Reshaping a minibinder against a CinA domain

The starting design is a 91-residue minibinder with this sequence: GPEKQFLIIKIDTDEDGDIVITVGVVKPGETLDDLEELEEIKVKPHLAPKVREVVKRVIQAYFPGGGYDLELVRKAAAALKEEIERLARES

Its target is a CinA C-terminal domain-containing protein from Bacteroidota: MSSLEKVIASKFKELNKTLSIAESCTGGSICSKIVSNDGASSYFKGGVVCYSTESKINILGLDAKTINNYSVVSKEVCELMAISVKNLFNSDFSIATTGNAGPGKGESNAKIGKVFISVATENNVNTYELNFDGDRKKVINNTILRALELLNDNL

Modelled complex:
């Protein structure tokens, strides 16, 4: 359905604000959903896809101590991913996701279907812990939907 | 005319532990399955802090707003590759 993406685009245009995205477990699928809507060109600055712990440290600049203390699938890491990508692109808003979409365990002890979504605004960062049922495809599709809903809620 | 492109940076680690950065673009109405890879850059992990600063500086210099001109994105990708490869030669 195109209505949610169009509502988001309309809100960003009215605010004259910009968005960046940092993805891990979703593999770029949130970016893909955003760019599928022609209206994204007015507000979307781009995205970073970081699969591994090392890529989060290396490119997003997350401190290795923080990742060791909290796990890569955590509220704390997800919030730092959102803050970092917002800084990297100099955007007004950002979305970040980290979690375990399966089918394997990944780099953490998180159960398949555990996902964090952070929405960073100009003033704060709001983070949501979610647990989705189903296989990798279902987890990713639900994460995309929830990320867009939560972004819209924060605009 | 200038068609807007969206910058995507994919970052991974290869089997040797090296950082692999793929710089690509996606057009409005396309998905990441249609990603056009512009550059692939491999660097040793100890260079990561310097690489991050290069990436940040280039992105912010070339992309102050939403959406991108393909010509600007290609220039930015080439600049990233050149500067990161220079860092690697100096180490």

The binder's first strand pairs, backbone to backbone, with the target strand carrying G47 and V49. Its first helix lies across target N58, I59, L88 and F89, and its loops reach target S32, V35 and K45. Every structure and binding effect here is computed, and none is measured. Each round alters the reference, the best design so far.

Round 1 changes the binder helix: R to N at position 52 and V to L at position 55. R52 lies along target I59, L60 and G61, with backbone hydrogen bonds to I59 and L60, while V55 touches target L88. Does predicted binding go down? No, it goes up, and both replacements enter the reference. N52 keeps the bond to target I59, L55 only grazes target I59 and L88, and binder L7 and L32 now reach target F89 and C31. A shorter side chain may hold the bond at less cost in flexibility, but neither replacement can claim the credit alone.

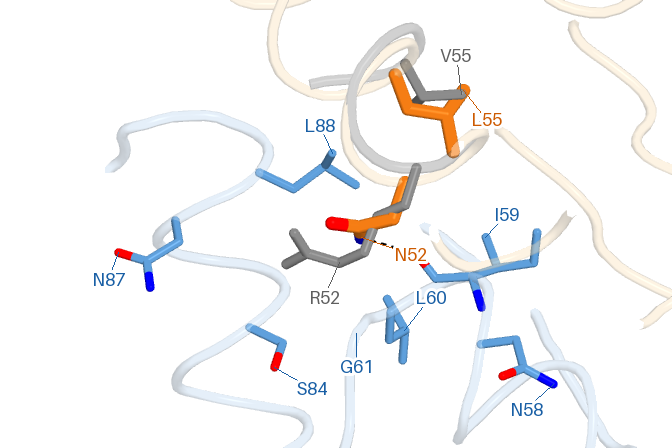
R to N at 52 and V to L at 55 near target I59, L60 and L88, with old side chains gray, new ones orange and target residues blue. The close-ups each come from a single predicted structure, whose polar contacts are dashed; the discussion ignores those that don't recur across predictions.

Round 2 makes A to G at position 48 and V to R at position 51, helix residues that rest on target N58 and I59 respectively. Is this a predicted gain or loss? Seemingly a large loss. R51 hydrogen-bonds to target N58, but G48 hardly reaches it, and binder Q60 and F63 lose hydrogen bonds farther along. Glycine may loosen the helix, or the bulky arginine may displace it.

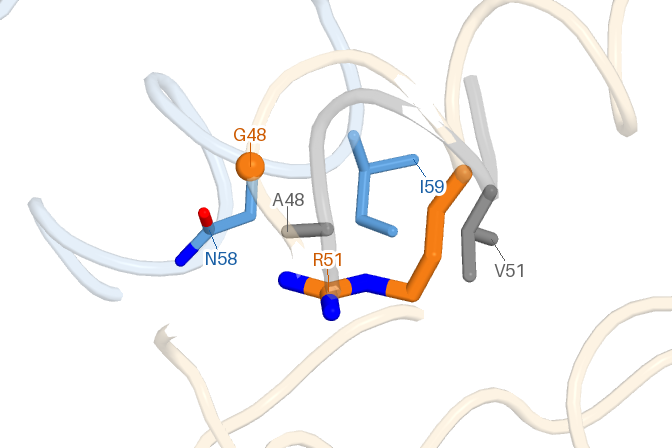
A to G at 48 and V to R at 51, beside target N58 and I59.

Round 3 makes F to M at position 6, where the binder's first strand covers target V35, A40, S41 and F44. Would one regret ordering it, going by the prediction? Not really; binding is about unchanged, and the reference stays. Methionine covers the same residues, suggesting that a sizeable nonpolar side chain serves here without a ring.

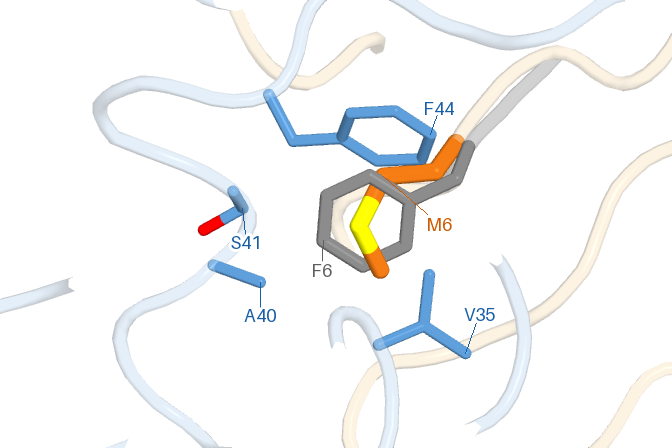
F to M at 6, with target V35, A40, S41 and F44.

Round 4 makes L to E at position 7 and L to Y at position 55. Binder L7 bonds to target G47 through its backbone and touches F89; L55 brushes target I59 and L88. Does computed binding fall? Yes, steeply. No trustworthy bound arrangement emerges, so new contacts cannot be read. A charge beside target F89, or crowding by tyrosine, could be responsible.

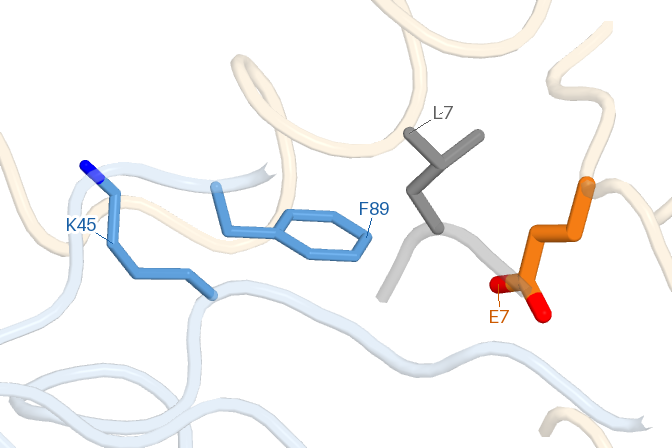
L to E at 7, laid onto the earlier design's pose near target K45 and F89.

Round 5 makes G to P at position 66, a binder loop residue with no lasting target contact. Does the prediction show a gain or a loss? Seemingly a gain, and P66 joins the reference. The proline nestles against target T18, S42 and Y43. Its ring probably supplies contact surface that glycine lacks while stiffening the loop.

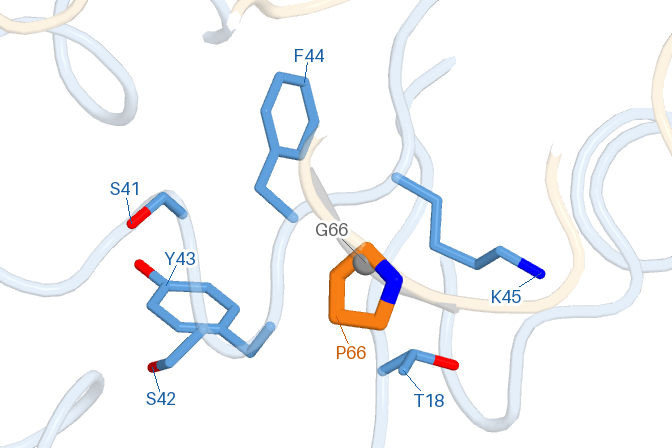
G to P at 66, with target T18, S42 and Y43.

Round 6 makes I to K at position 11 and G to S at position 67. Strand residue I11 touches target V48, C50 and I59 and bonds to the backbone of V49 and Y51; loop residue G67 skims target S41 and F44. Is this an order to regret? Probably; predicted binding is much worse. K11 forms a salt bridge with target E54, and S67 bonds to the target K45 backbone, but position 11 loses its strand pairing and its hold on V48 and C50. The new polar contacts seem poor compensation.

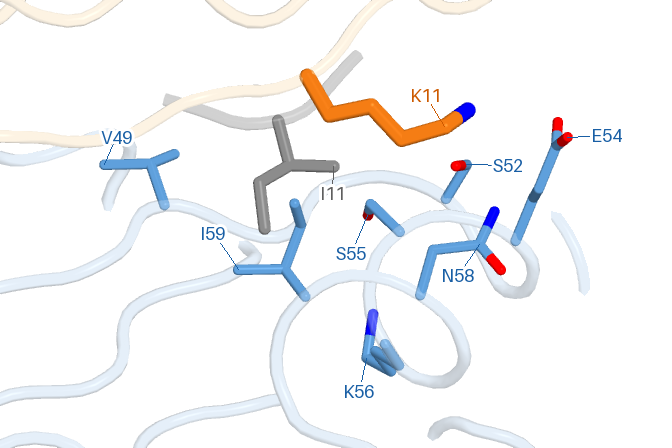
I to K at 11, near target V49, E54, S55 and I59.

Round 7 makes L to F at position 32 and L to Y at position 55. Loop residue L32 sits against target G28, C31 and S32, while L55 lightly meets target I59 and L88. Is binding predicted to drop? Yes, sharply. F32 shifts toward target V49 and Y55 presses on target I59 and L88, while binder L7 and N52 lose some contact. Either ring may be too bulky, though tyrosine, shared with round 4, is the recurring suspect.

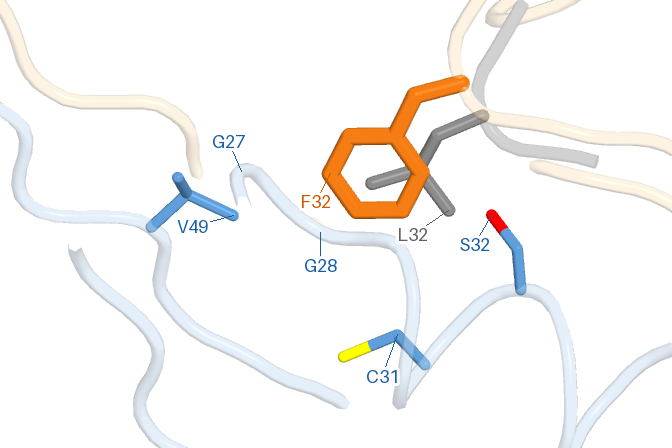
L to F at 32, with target G28, C31, S32 and V49.

Round 8 makes L to V at position 7 and F to L at position 63. Binder L7 pairs with target G47 and touches F89, and the backbone of loop residue F63 bonds to target K45. Is the computed result a gain or a loss? Seemingly a gain, so both are carried forward. V7 keeps the pairing but leaves target F89, and L63 scarcely meets target K45. Valine generally suits strands, but the contacts do not explain the improvement.

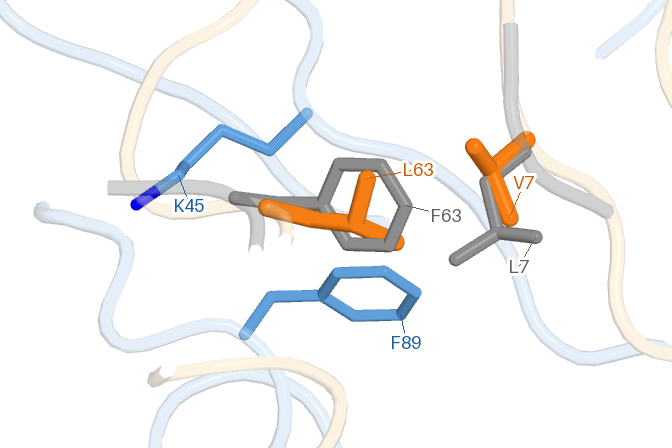
L to V at 7 and F to L at 63, near target K45 and F89.

Round 9 makes V to L at position 7 and D to S at position 12, both in the first strand. V7 pairs with target G47, and D12 leans on target Y51. Would ordering this bring regret? Probably; modelled binding gets far worse. L7 regains target F89 and S12 still meets Y51, so the contacts offer no clear cause.

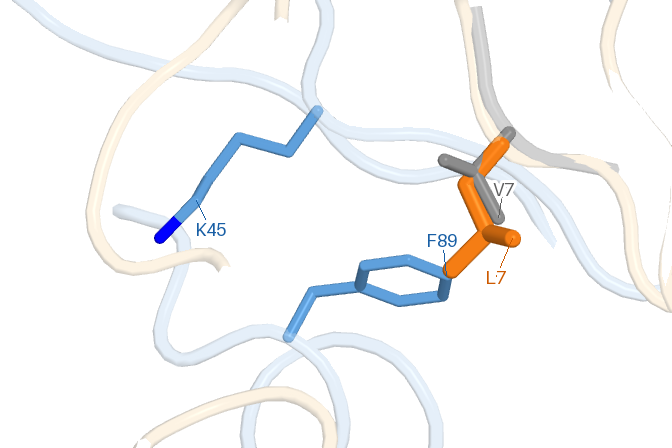
V to L at 7, near target K45 and F89.

Round 10 combines D to S at position 12, beside target Y51, with H to E at position 46, a helix residue without consistent target contact. Does predicted binding decline? Yes, greatly. S12 stays against target Y51 and E46 makes no stable contact. The serine shared with round 9 falls under suspicion, though the mechanism is unclear.

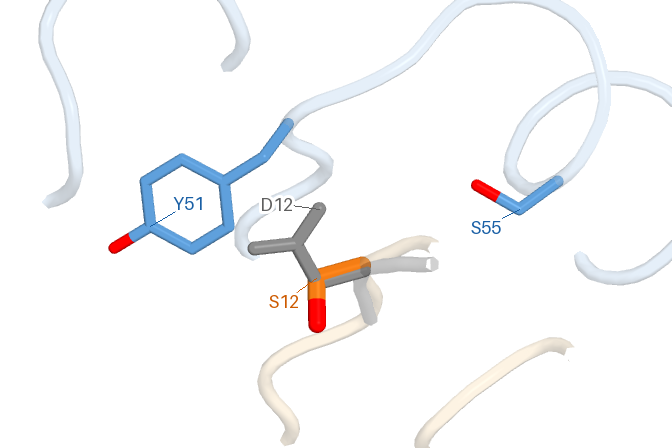
D to S at 12, beside target Y51 and S55.

Round 11 makes I to R at position 59 of the binder helix, which rests on target L88 and F89. Should we expect a gain or a loss? Seemingly a large loss in predicted binding. R59 bonds to the target L88 backbone but brings its positive charge near target K45, and binder K56 and Q60 lose contacts. Repulsion and a poorer fit to this nonpolar patch are likely reasons.

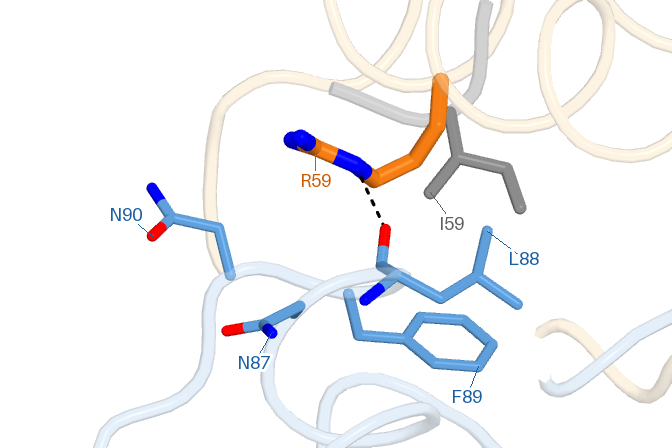
Binder I to R at 59, with target L88, F89 and N90.

Round 12 makes I to R at position 8 and D to G at position 12, strand residues touching target C31 and Y51 respectively. Would this be a regrettable order? Probably; computed binding is far worse, and no reliable pose is found. Arginine may sit badly in nonpolar surroundings, and glycine may weaken the strand.

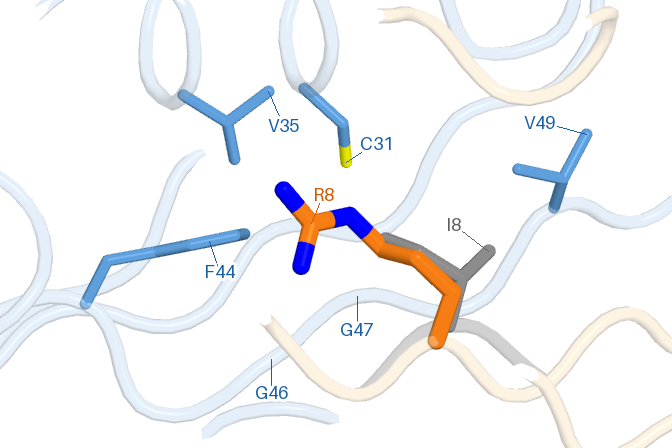
I to R at 8, laid onto the earlier design's pose near target C31, V35 and F44.

Round 13 combines V to L at position 7, which pairs with target G47, and H to E at position 46, which has no regular partner. Does predicted binding go down? No, it stays about level, and the reference is kept. L7 again reaches target F89, and E46 remains unengaged. Since these replacements are tolerated together, serine at 12 is the likely cause of the losses in rounds 9 and 10.

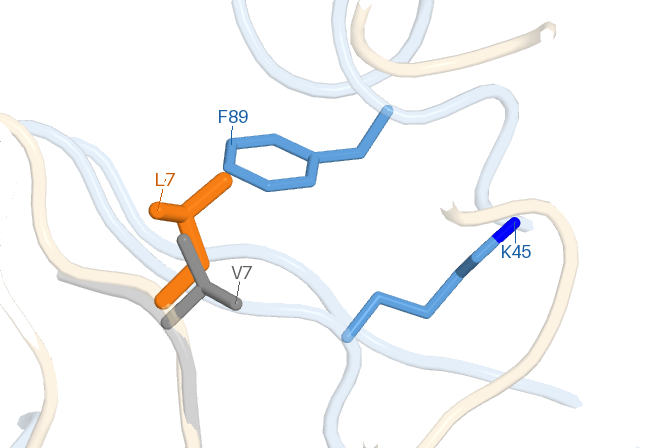
V to L at 7, with target K45 and F89.

Round 14 makes I to E at position 8 and I to L at position 9. Binder I8 touches target C31, and I9 pairs with the backbone of target G47 and V49. Is a gain or a loss predicted? Seemingly a loss. E8 bonds to the target V49 backbone, and L9 keeps the pairing and adds target V48. However, position 8 leaves target C31, and binder T31 and L32 lose contacts around it. The charge may disturb that cluster.

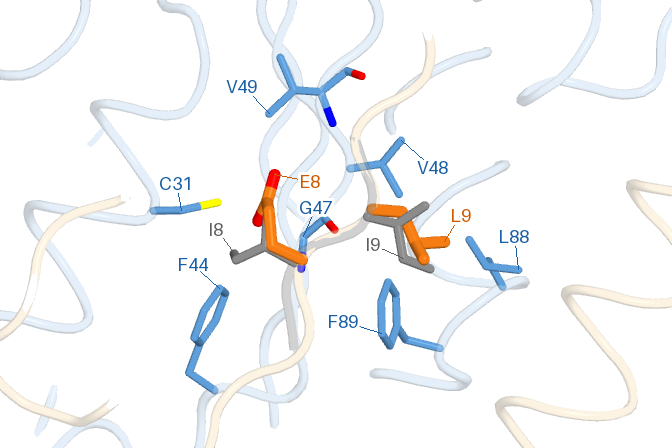
I to E at 8 and I to L at 9, near target C31, G47, V48 and V49.

Round 15 makes F to S at position 6 and I to W at position 11. Binder F6 covers target V35, A40, S41 and F44; I11 touches target V48, S55 and I59 and pairs with V49 and Y51. Would one regret this order? Probably; predicted binding falls a long way. S6 retains only target F44, while W11 reaches target N58 but loses V48 and the Y51 bond. Serine looks too small and tryptophan too large, though their effects cannot be separated.

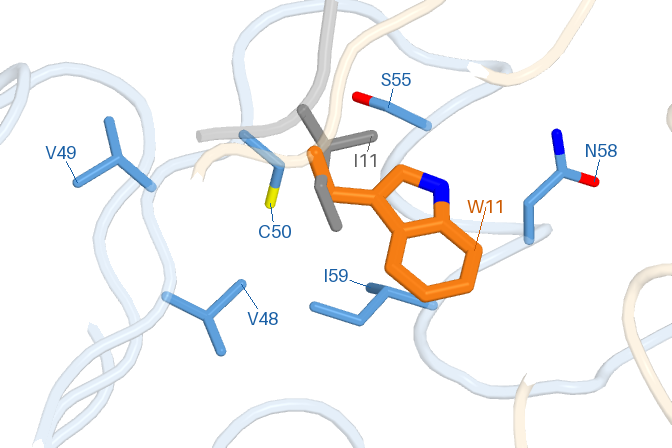
I to W at 11, among target V48, V49, S55, N58 and I59.

Round 16 makes I to L at position 21 and I to G at position 59. Binder I21, in the second strand, touches target I59, while the binder's own I59 covers target L88 and F89. Does modelled binding weaken? Yes, greatly. L21 keeps its contact, but G59 holds nothing, and binder Q60 lets go of target N87 and N90. Together with round 11, this suggests that position 59 needs nonpolar bulk.

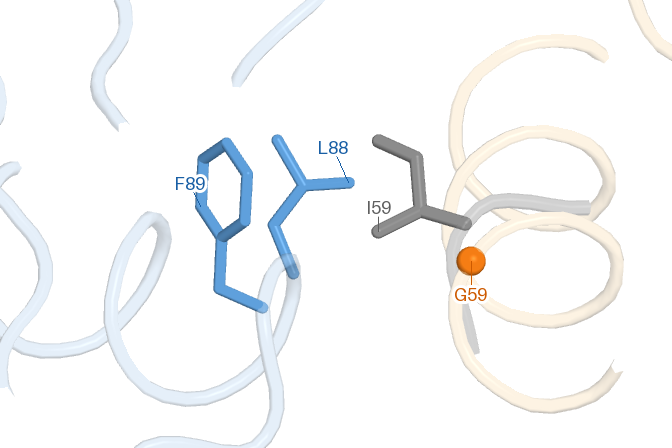
Binder I to G at 59, beside target L88 and F89.

Round 17 makes L to P at position 55 and K to M at position 56. Binder L55 grazes target I59 and L88, and K56 lies against target L88. Is this a gain or a loss in the prediction? Seemingly a severe loss, with no dependable placement on the target. Proline plausibly breaks the helix, leaving methionine's effect unknown.

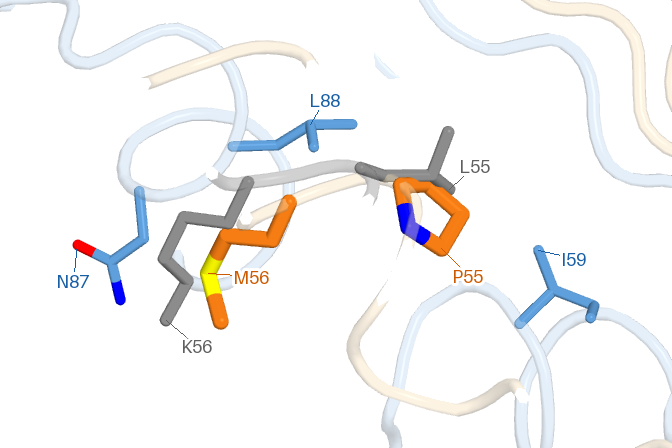
L to P at 55 and K to M at 56, near target I59, N87 and L88.

Round 18 makes G to Y at position 65, a binder loop residue that just brushes target K45. Is it something to regret ordering? Not really; predicted binding is essentially unchanged, and the reference stands. Y65 also only skims target K45, so its ring apparently finds little to grip.

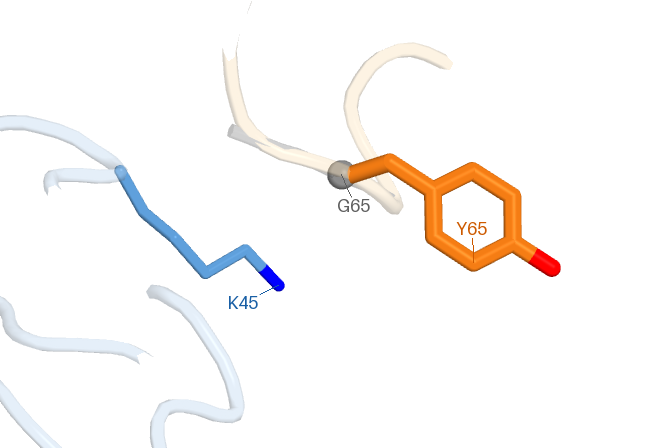
G to Y at 65, beside target K45.

The best design is the reference from round 8, carrying V7, N52, L55, L63 and P66. It has a confidently modelled interface and is predicted to bind far better than the start. Its sequence is: GPEKQFVIIKIDTDEDGDIVITVGVVKPGETLDDLEELEEIKVKPHLAPKVNEVLKRVIQAYLPGPGYDLELVRKAAAALKEEIERLARES

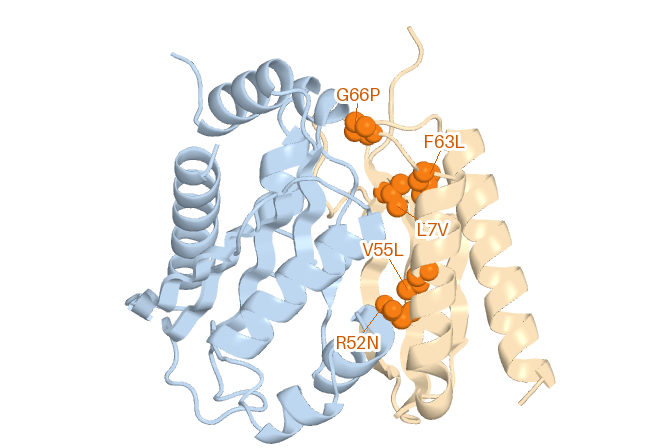
The final complex, with the target pale blue, the binder pale orange and side chains that differ from the start as orange spheres.

The predictions favor a binder strand that pairs with target G47, V49 and Y51 through positions 7, 9 and 11. They favor phenylalanine or methionine at binder position 6, valine or leucine at 7, isoleucine at 8 and 11, and, for unexplained reasons, aspartate at 12. In the binder helix, the preferred set is small nonpolar residues at 48 and 51, asparagine at 52 bonding to target I59, leucine at 55, and isoleucine at 59 over target L88 and F89. A loop proline at 66 adds contact with target T18, S42 and Y43.

The predictions argue against new charges at binder positions 7, 8, 11, 51 and 59, even when these bring a hydrogen bond or salt bridge. They also disfavor large rings at 11, 32 and 55, a small side chain at 6, and glycine or proline along the contacting helix. Most of these cautions come from paired replacements, so the firmest are the simplest: keep arginine out of binder position 59, and prefer proline to glycine at 66.